The target is a LysR family transcriptional regulator from Pseudomonadota.

Target sequence: MENDPRLSLRLHFDSLTFGRGKADLLQAIAEEGSISAAGRRLGMSYRRAWALVEEMNRHFRAPLVESARGGAGGGGAGLTDLGRAVLGEYRALESLVRGAPQLAALRDMLARK

Starting binder: EYEFTEEDEEFDKEIDKLIKKGEKEKLLKFIEKELKKLFKELGVKDEKVFKAYLKDLENHLIKYMKEEHQ

Predicted structure:
């Protein structure tokens, strides 16, 4: 049985926790163009998707998610420049941890099979 | 990190039920009512923010309903 660790990186900033769930939601919003569609794709309730977006928009220095405007029918959503930057920095942190030699060293210290 | 709770399932189940029945007017009234309650709980007072989220959900669910009834 191979032991590739599942990484759970959660950052606690005062009253805001930012982890994989919020990062995945930002990414899905960017890809789907809709908060509701993103939540649905992630198996997240519509209420939770909206609440997480509201929480993020309140706790960063500017909103991370904004309404898409214009377009056919109106509605929809996308990431702001800050939203893309926050997602990018979080993914870069994940990548740093996954590439750290300490992770491979820990894996080598596990019991065989 | 987001969390899934079973308490949120009833909102989504009612939406799915109304979509299956094709009850568009009832669906739109239900989601507006429940979104108002949620935004009150979250302390969101900006009417533009409320309308934007409502429209996002309405557009998504109308599309979902059309796909369900094809």

Every structure and binding effect here is a prediction, and nothing has been measured.

Our first trial makes L38W/Y53R/Y64R in the binder. L38 lies against target R47 and W50, Y53 rests on target I35, and Y64 hydrogen-bonds to target R40. The modelled interaction gets stronger, and this becomes the working design. Binder W38 now also reaches target A51, while R53 stays on I35. Binder R64 hydrogen-bonds to target Y46, despite the like charge of nearby R40. The broader ring and the new bond may both help, but we cannot separate their effects.

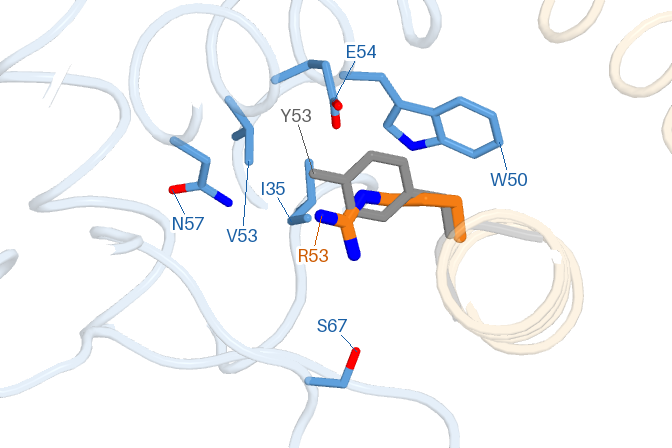
Y53R among target I35, W50 and E54, with the old side chain gray, the new one orange and target residues blue. Dashes in these pictures mark polar contacts in a single prediction; a bond that most other predictions lack is treated as absent in the text.

Next comes E1N/D12I/L57W/R64E. Binder E1 forms a salt bridge with target R10, and D12, L57 and R64 all meet target Y46, with L57 also touching W50. Predicted affinity is far lower. The binder has no reliable placement, so we can only suspect that tryptophan crowds the site while hydrogen bonds to Y46 are lost.

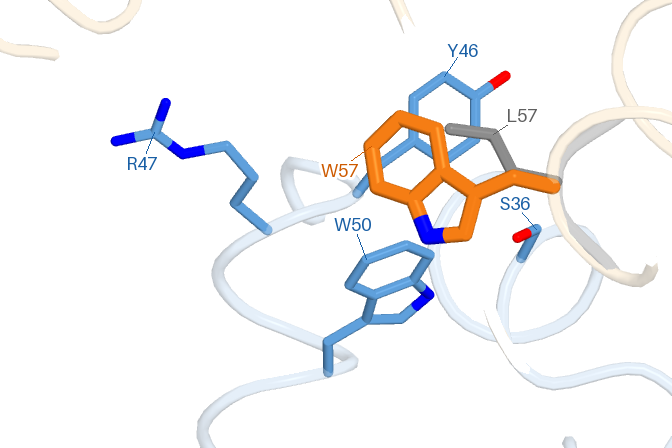
L57W laid onto the earlier pose, near target Y46 and W50.

Trial three is E7M/V44Y/R64P, at positions that meet target R47, E54 and Y46, respectively. The predicted effect is strongly negative. Binder Y44 gains a hydrogen bond to target R58, but the salt bridge from position 7 and the bond from 64 disappear. Proline, lacking a backbone NH, may also unsettle the binder's third helix.

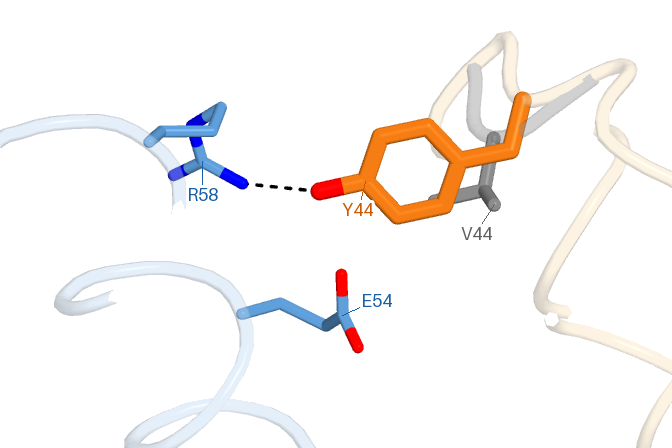
V44Y beside target E54 and R58.

Now consider T5W/F11E/L57A/R64W. Binder T5 grazes target R47, F11 leans on it, and L57 and R64 hold target Y46. The modelled interaction gets much weaker. Both tryptophans find contacts, but E11 hardly reaches R47, A57 lets go of Y46, and W64 makes no hydrogen bond to it. A looser fit around that tyrosine is a plausible cause.

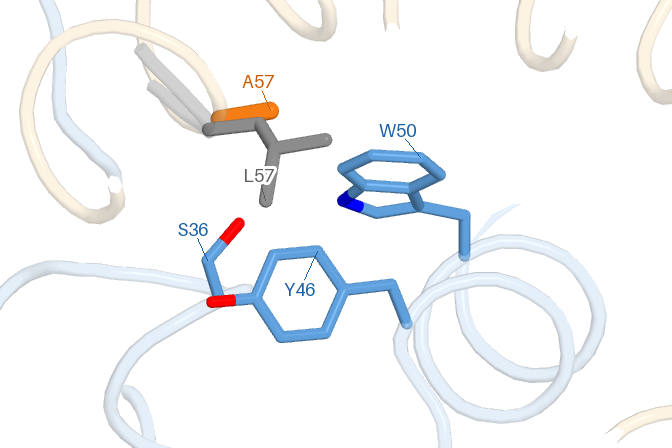
L57A with target S36, Y46 and W50.

In trial five, F4M/F11W/D12G, the original side chains sit along target S45 to R48, and binder D12 hydrogen-bonds to the Y46 backbone. Predicted affinity is lower. Binder M4 keeps target R48 and W11 spreads over Y46, R47 and W50, but G12 loses hold. Glycine removes the bond and tends to destabilize helices, which may outweigh the added packing.

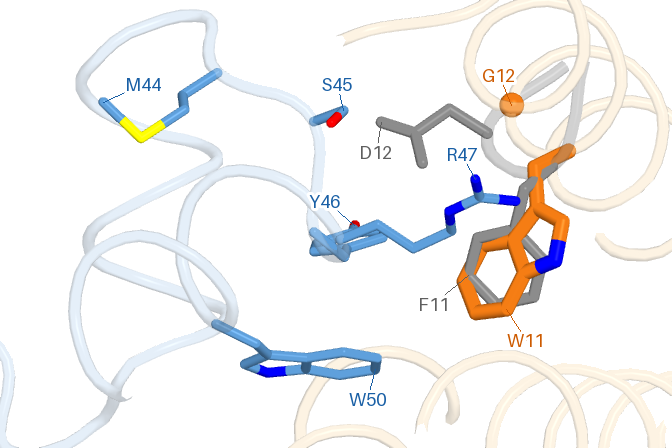
F11W/D12G near target S45, Y46, R47 and W50.

What about F4M/L54E/R64I? Binder F4 touches target R48 from a loop, L54 has no lasting target contact, and R64 bonds to target Y46. The predicted effect is large and negative. M4 moves to target S45, and I64 only brushes R40 and Y46. Besides the lost bond, a charge at binder position 54, still off the interface, could disturb the fold.

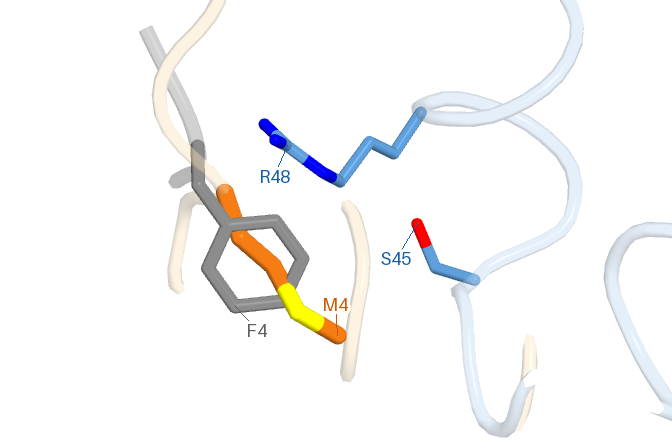
F4M beside target S45 and R48.

Trial seven brings D12S/I15L/L57K/N59H. The first three positions surround target Y46, and binder N59 bonds to the backbone of target A72. Here the modelled interaction is far weaker, and no dependable arrangement emerges. One possible cost is burying lysine's charge where leucine met aromatic rings.

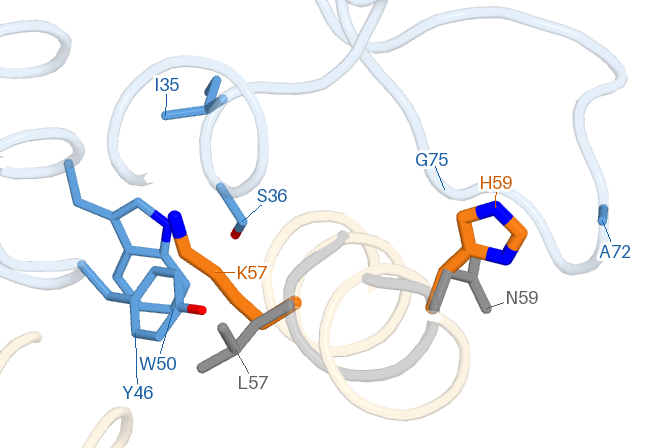
L57K/N59H laid onto the earlier pose, with target Y46, W50 and A72.

We turn to E1S/D12E/W38H/A52G. Binder E1 engages target R10 and T17, D12 meets target S45 and Y46, W38 spans target R47, W50 and A51, and A52 skims target S67. Predicted affinity comes out lower. E12 preserves the aspartate's contacts, but S1 disengages and H38 gives up A51, though it bonds to the R47 backbone. The smaller ring or the lost salt bridge could be responsible.

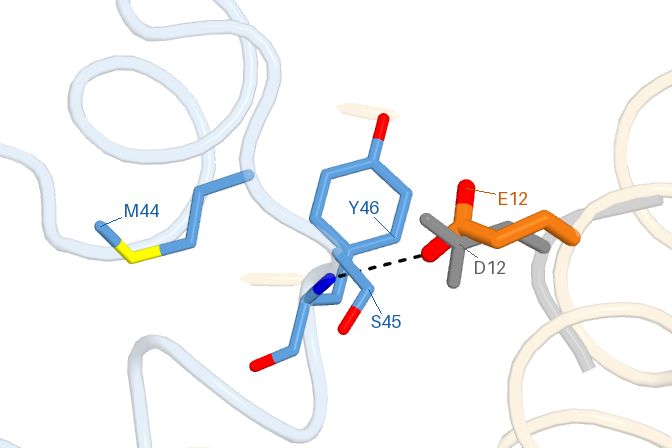
D12E with target M44, S45 and Y46.

Trial nine is D12Y/N59S/L61W. Binder D12 and L61 both touch target Y46, while N59 bonds to target A72. The predicted effect is sharply negative. With no trustworthy pose to inspect, crowding of Y46 by two large rings remains a guess.

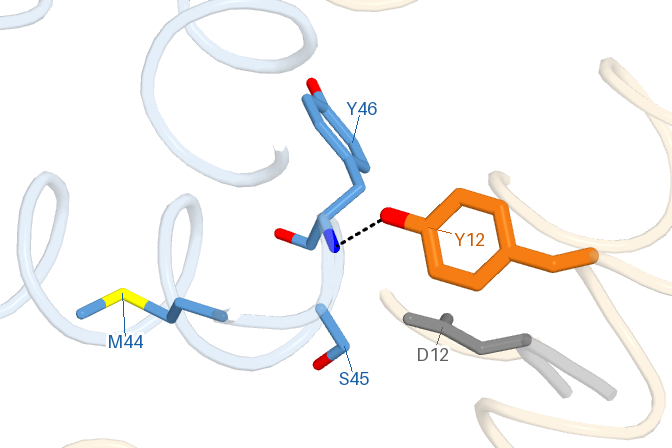
D12Y near target M44, S45 and Y46.

Then we have E1F/F39Y/H60N. Binder E1 pairs with target R10, and F39 grazes target W50. Binder H60 nestles among target S36, A37, R40 and Y46, hydrogen-bonding to the tyrosine. The modelled interaction weakens greatly. Y39 gains a bond to target E54, but F1 falls away and N60 keeps only S36. Asparagine probably cannot fill the space that the histidine ring occupies.

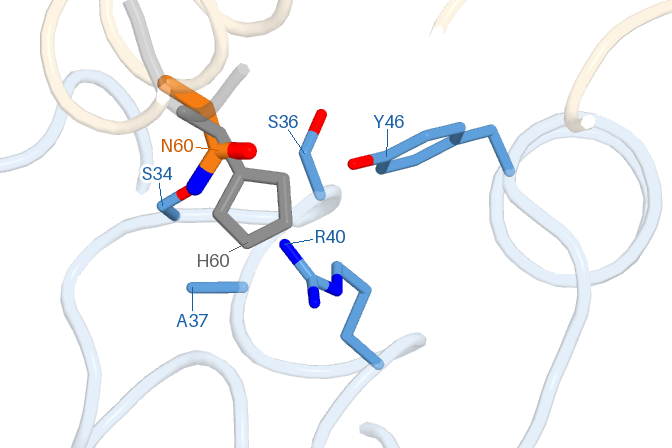
H60N among target S36, A37, R40 and Y46.

Trial eleven combines F4L/F39Y/R64Q, changing the contact with target R48, the light touch on W50 and the bond to Y46. Predicted affinity is much lower. Binder Y39 again bonds to target E54, while L4 and Q64 make only glancing contacts and binder W38 leaves W50. The extra bond apparently cannot make up for these losses.

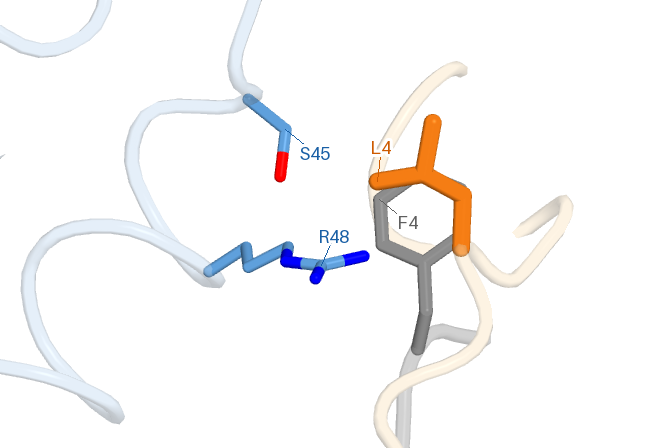
F4L beside target S45 and R48.

Now take F4W/L35S/L42K/V44I. Binder F4, L35 and V44 rest on target R48, W50 and E54, respectively, and L42 just reaches target R58. Predicted affinity is higher, so all four mutations enter the working design. S35 and I44 keep their partners, while W4 and K42 have no persistent ones. Binder E34 gains a backbone hydrogen bond with target R47, and binder E7 loses its salt bridge there. These contacts do not readily explain the gain.

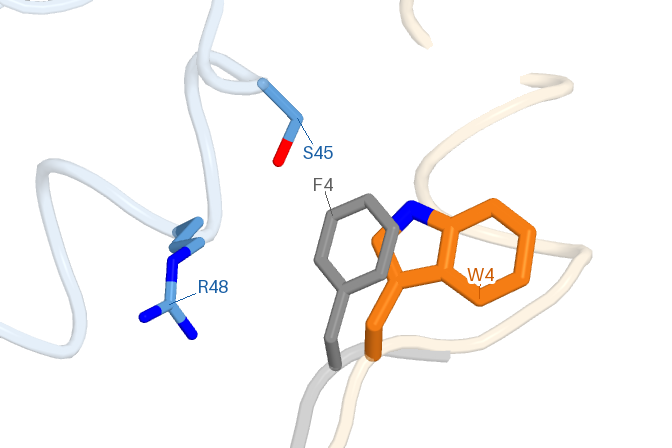
F4W with target S45 and R48.

Trial thirteen is D12E/S35D/R64K. In the new working design, D12 touches target S45, S35 touches target W50, and R64 still bonds to target Y46. The predicted effect is negative, even though E12 and D35 form salt bridges with target R40 and R47. K64 stays close to the positive R40 but loses the Y46 bond, so it may suffer the repulsion without the compensation.

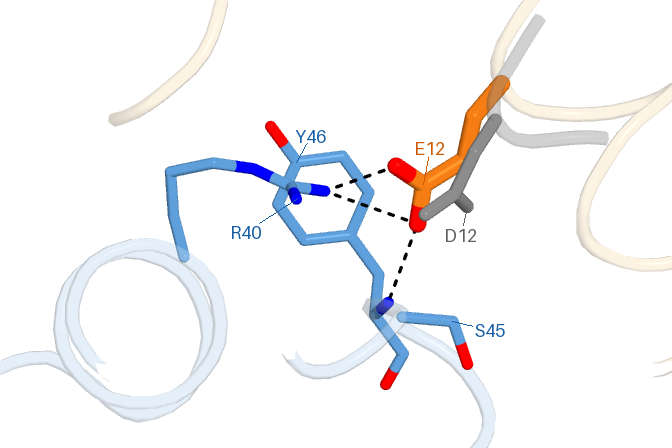
D12E near target R40, S45 and Y46.

Next is D8W/F11V/D12R/A52S. Binder D8 forms a salt bridge with target R47, F11 lies against that arginine, D12 meets target S45, and A52 skims target S67. The modelled interaction gets far weaker, with no convincing pose. Removing two acids and adding an arginine probably suits this positively charged patch poorly.

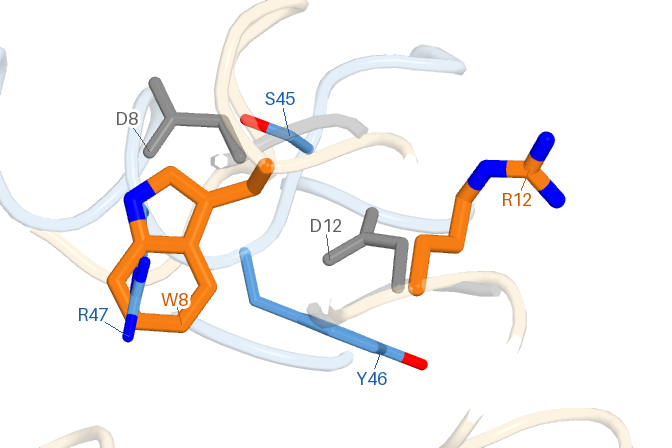
D8W/D12R laid onto the earlier pose, with target S45, Y46 and R47.

Trial fifteen makes F11Y/D12N/R53F/L57H. Binder F11 and D12 touch target R47 and S45. Binder R53 now lies on target I35 and W50 and pairs with E54, while L57 covers target Y46 and W50. Predicted affinity drops steeply. The binder shifts, with F53 moving onto target Y46, R47 and W50, H57 bonding to target S36, and Y11 losing contact. Giving up the salt bridge and the nonpolar leucine may favor this rearrangement.

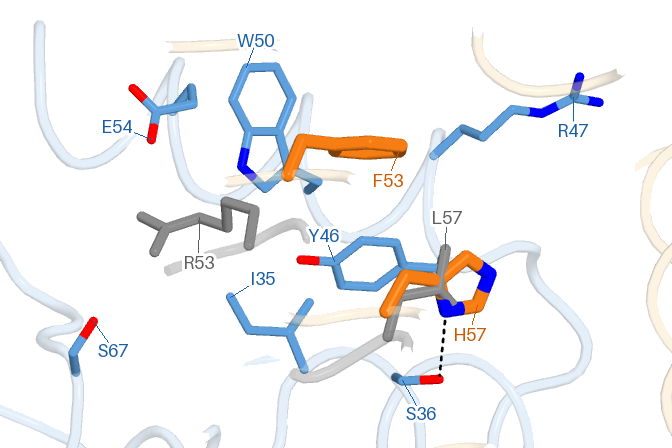
R53F/L57H among target S36, Y46, W50 and E54.

Now consider F11E/E34W/D56F/R64Y. Binder F11 and E34 meet target R47, and R64 bonds to target Y46. Binder D56 hydrogen-bonds to target S34 and S36 and to the backbone of I35 and S36. The predicted effect is heavily negative, and the placement is uncertain. Phenylalanine cannot make the aspartate's bonds, which is one likely contributor.

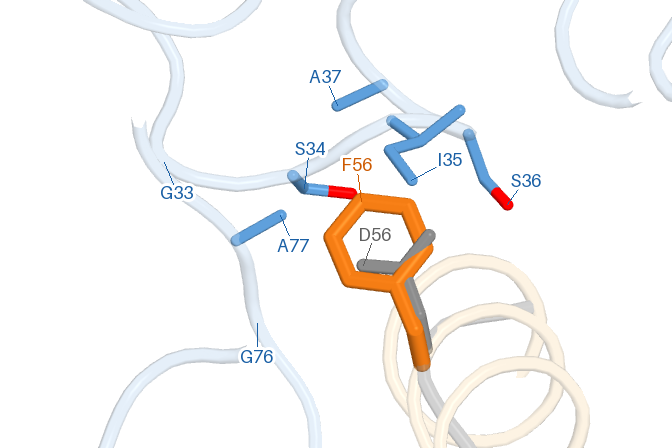
D56F laid onto the earlier pose, near target S34, I35 and S36.

The best design overall is therefore that of trial twelve, carrying F4W/L35S/L38W/L42K/V44I/Y53R/Y64R. Its predicted affinity is far higher than at the start, and its interface is modelled with confidence.

Final binder: EYEWTEEDEEFDKEIDKLIKKGEKEKLLKFIEKESKKWFKEKGIKDEKVFKARLKDLENHLIKRMKEEHQ

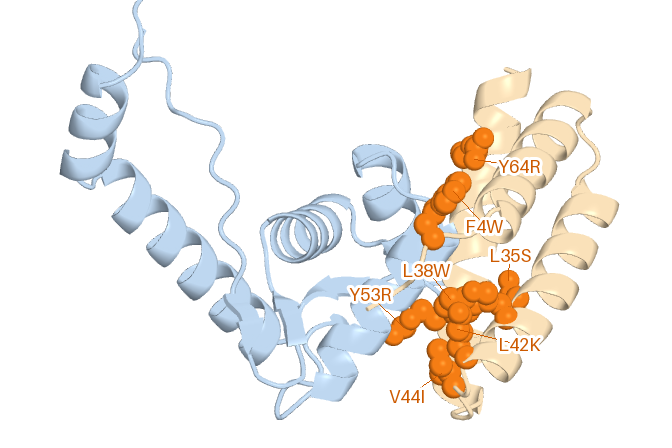
The whole final complex, with the target pale blue, the binder pale orange and side chains that differ from the start as orange spheres.

So what does this target want? Since mutations always come in groups, each preference is an inference. The predictions favor close packing around target Y46 and W50, supplied by aliphatic binder residues I15, L57 and L61 and aromatic W38 and F39. They favor well-placed polar groups on the binder's third helix: D56 against target S34 to S36, H60 and R64 bonding to target Y46, and R53 paired with target E54. On the first helix, they favor keeping acidic D8 and aromatic F11 against target R47, with a compact aspartate at 12.

Binder positions 4, 35, 42 and 44 can tolerate change, whereas every variant that replaces F11, D12, L57 or R64 has lower predicted affinity. The predictions argue against bulk or charge at 57, against removing the acids that face the target's arginines, and against trading the contacts around target Y46 for extra bonds elsewhere.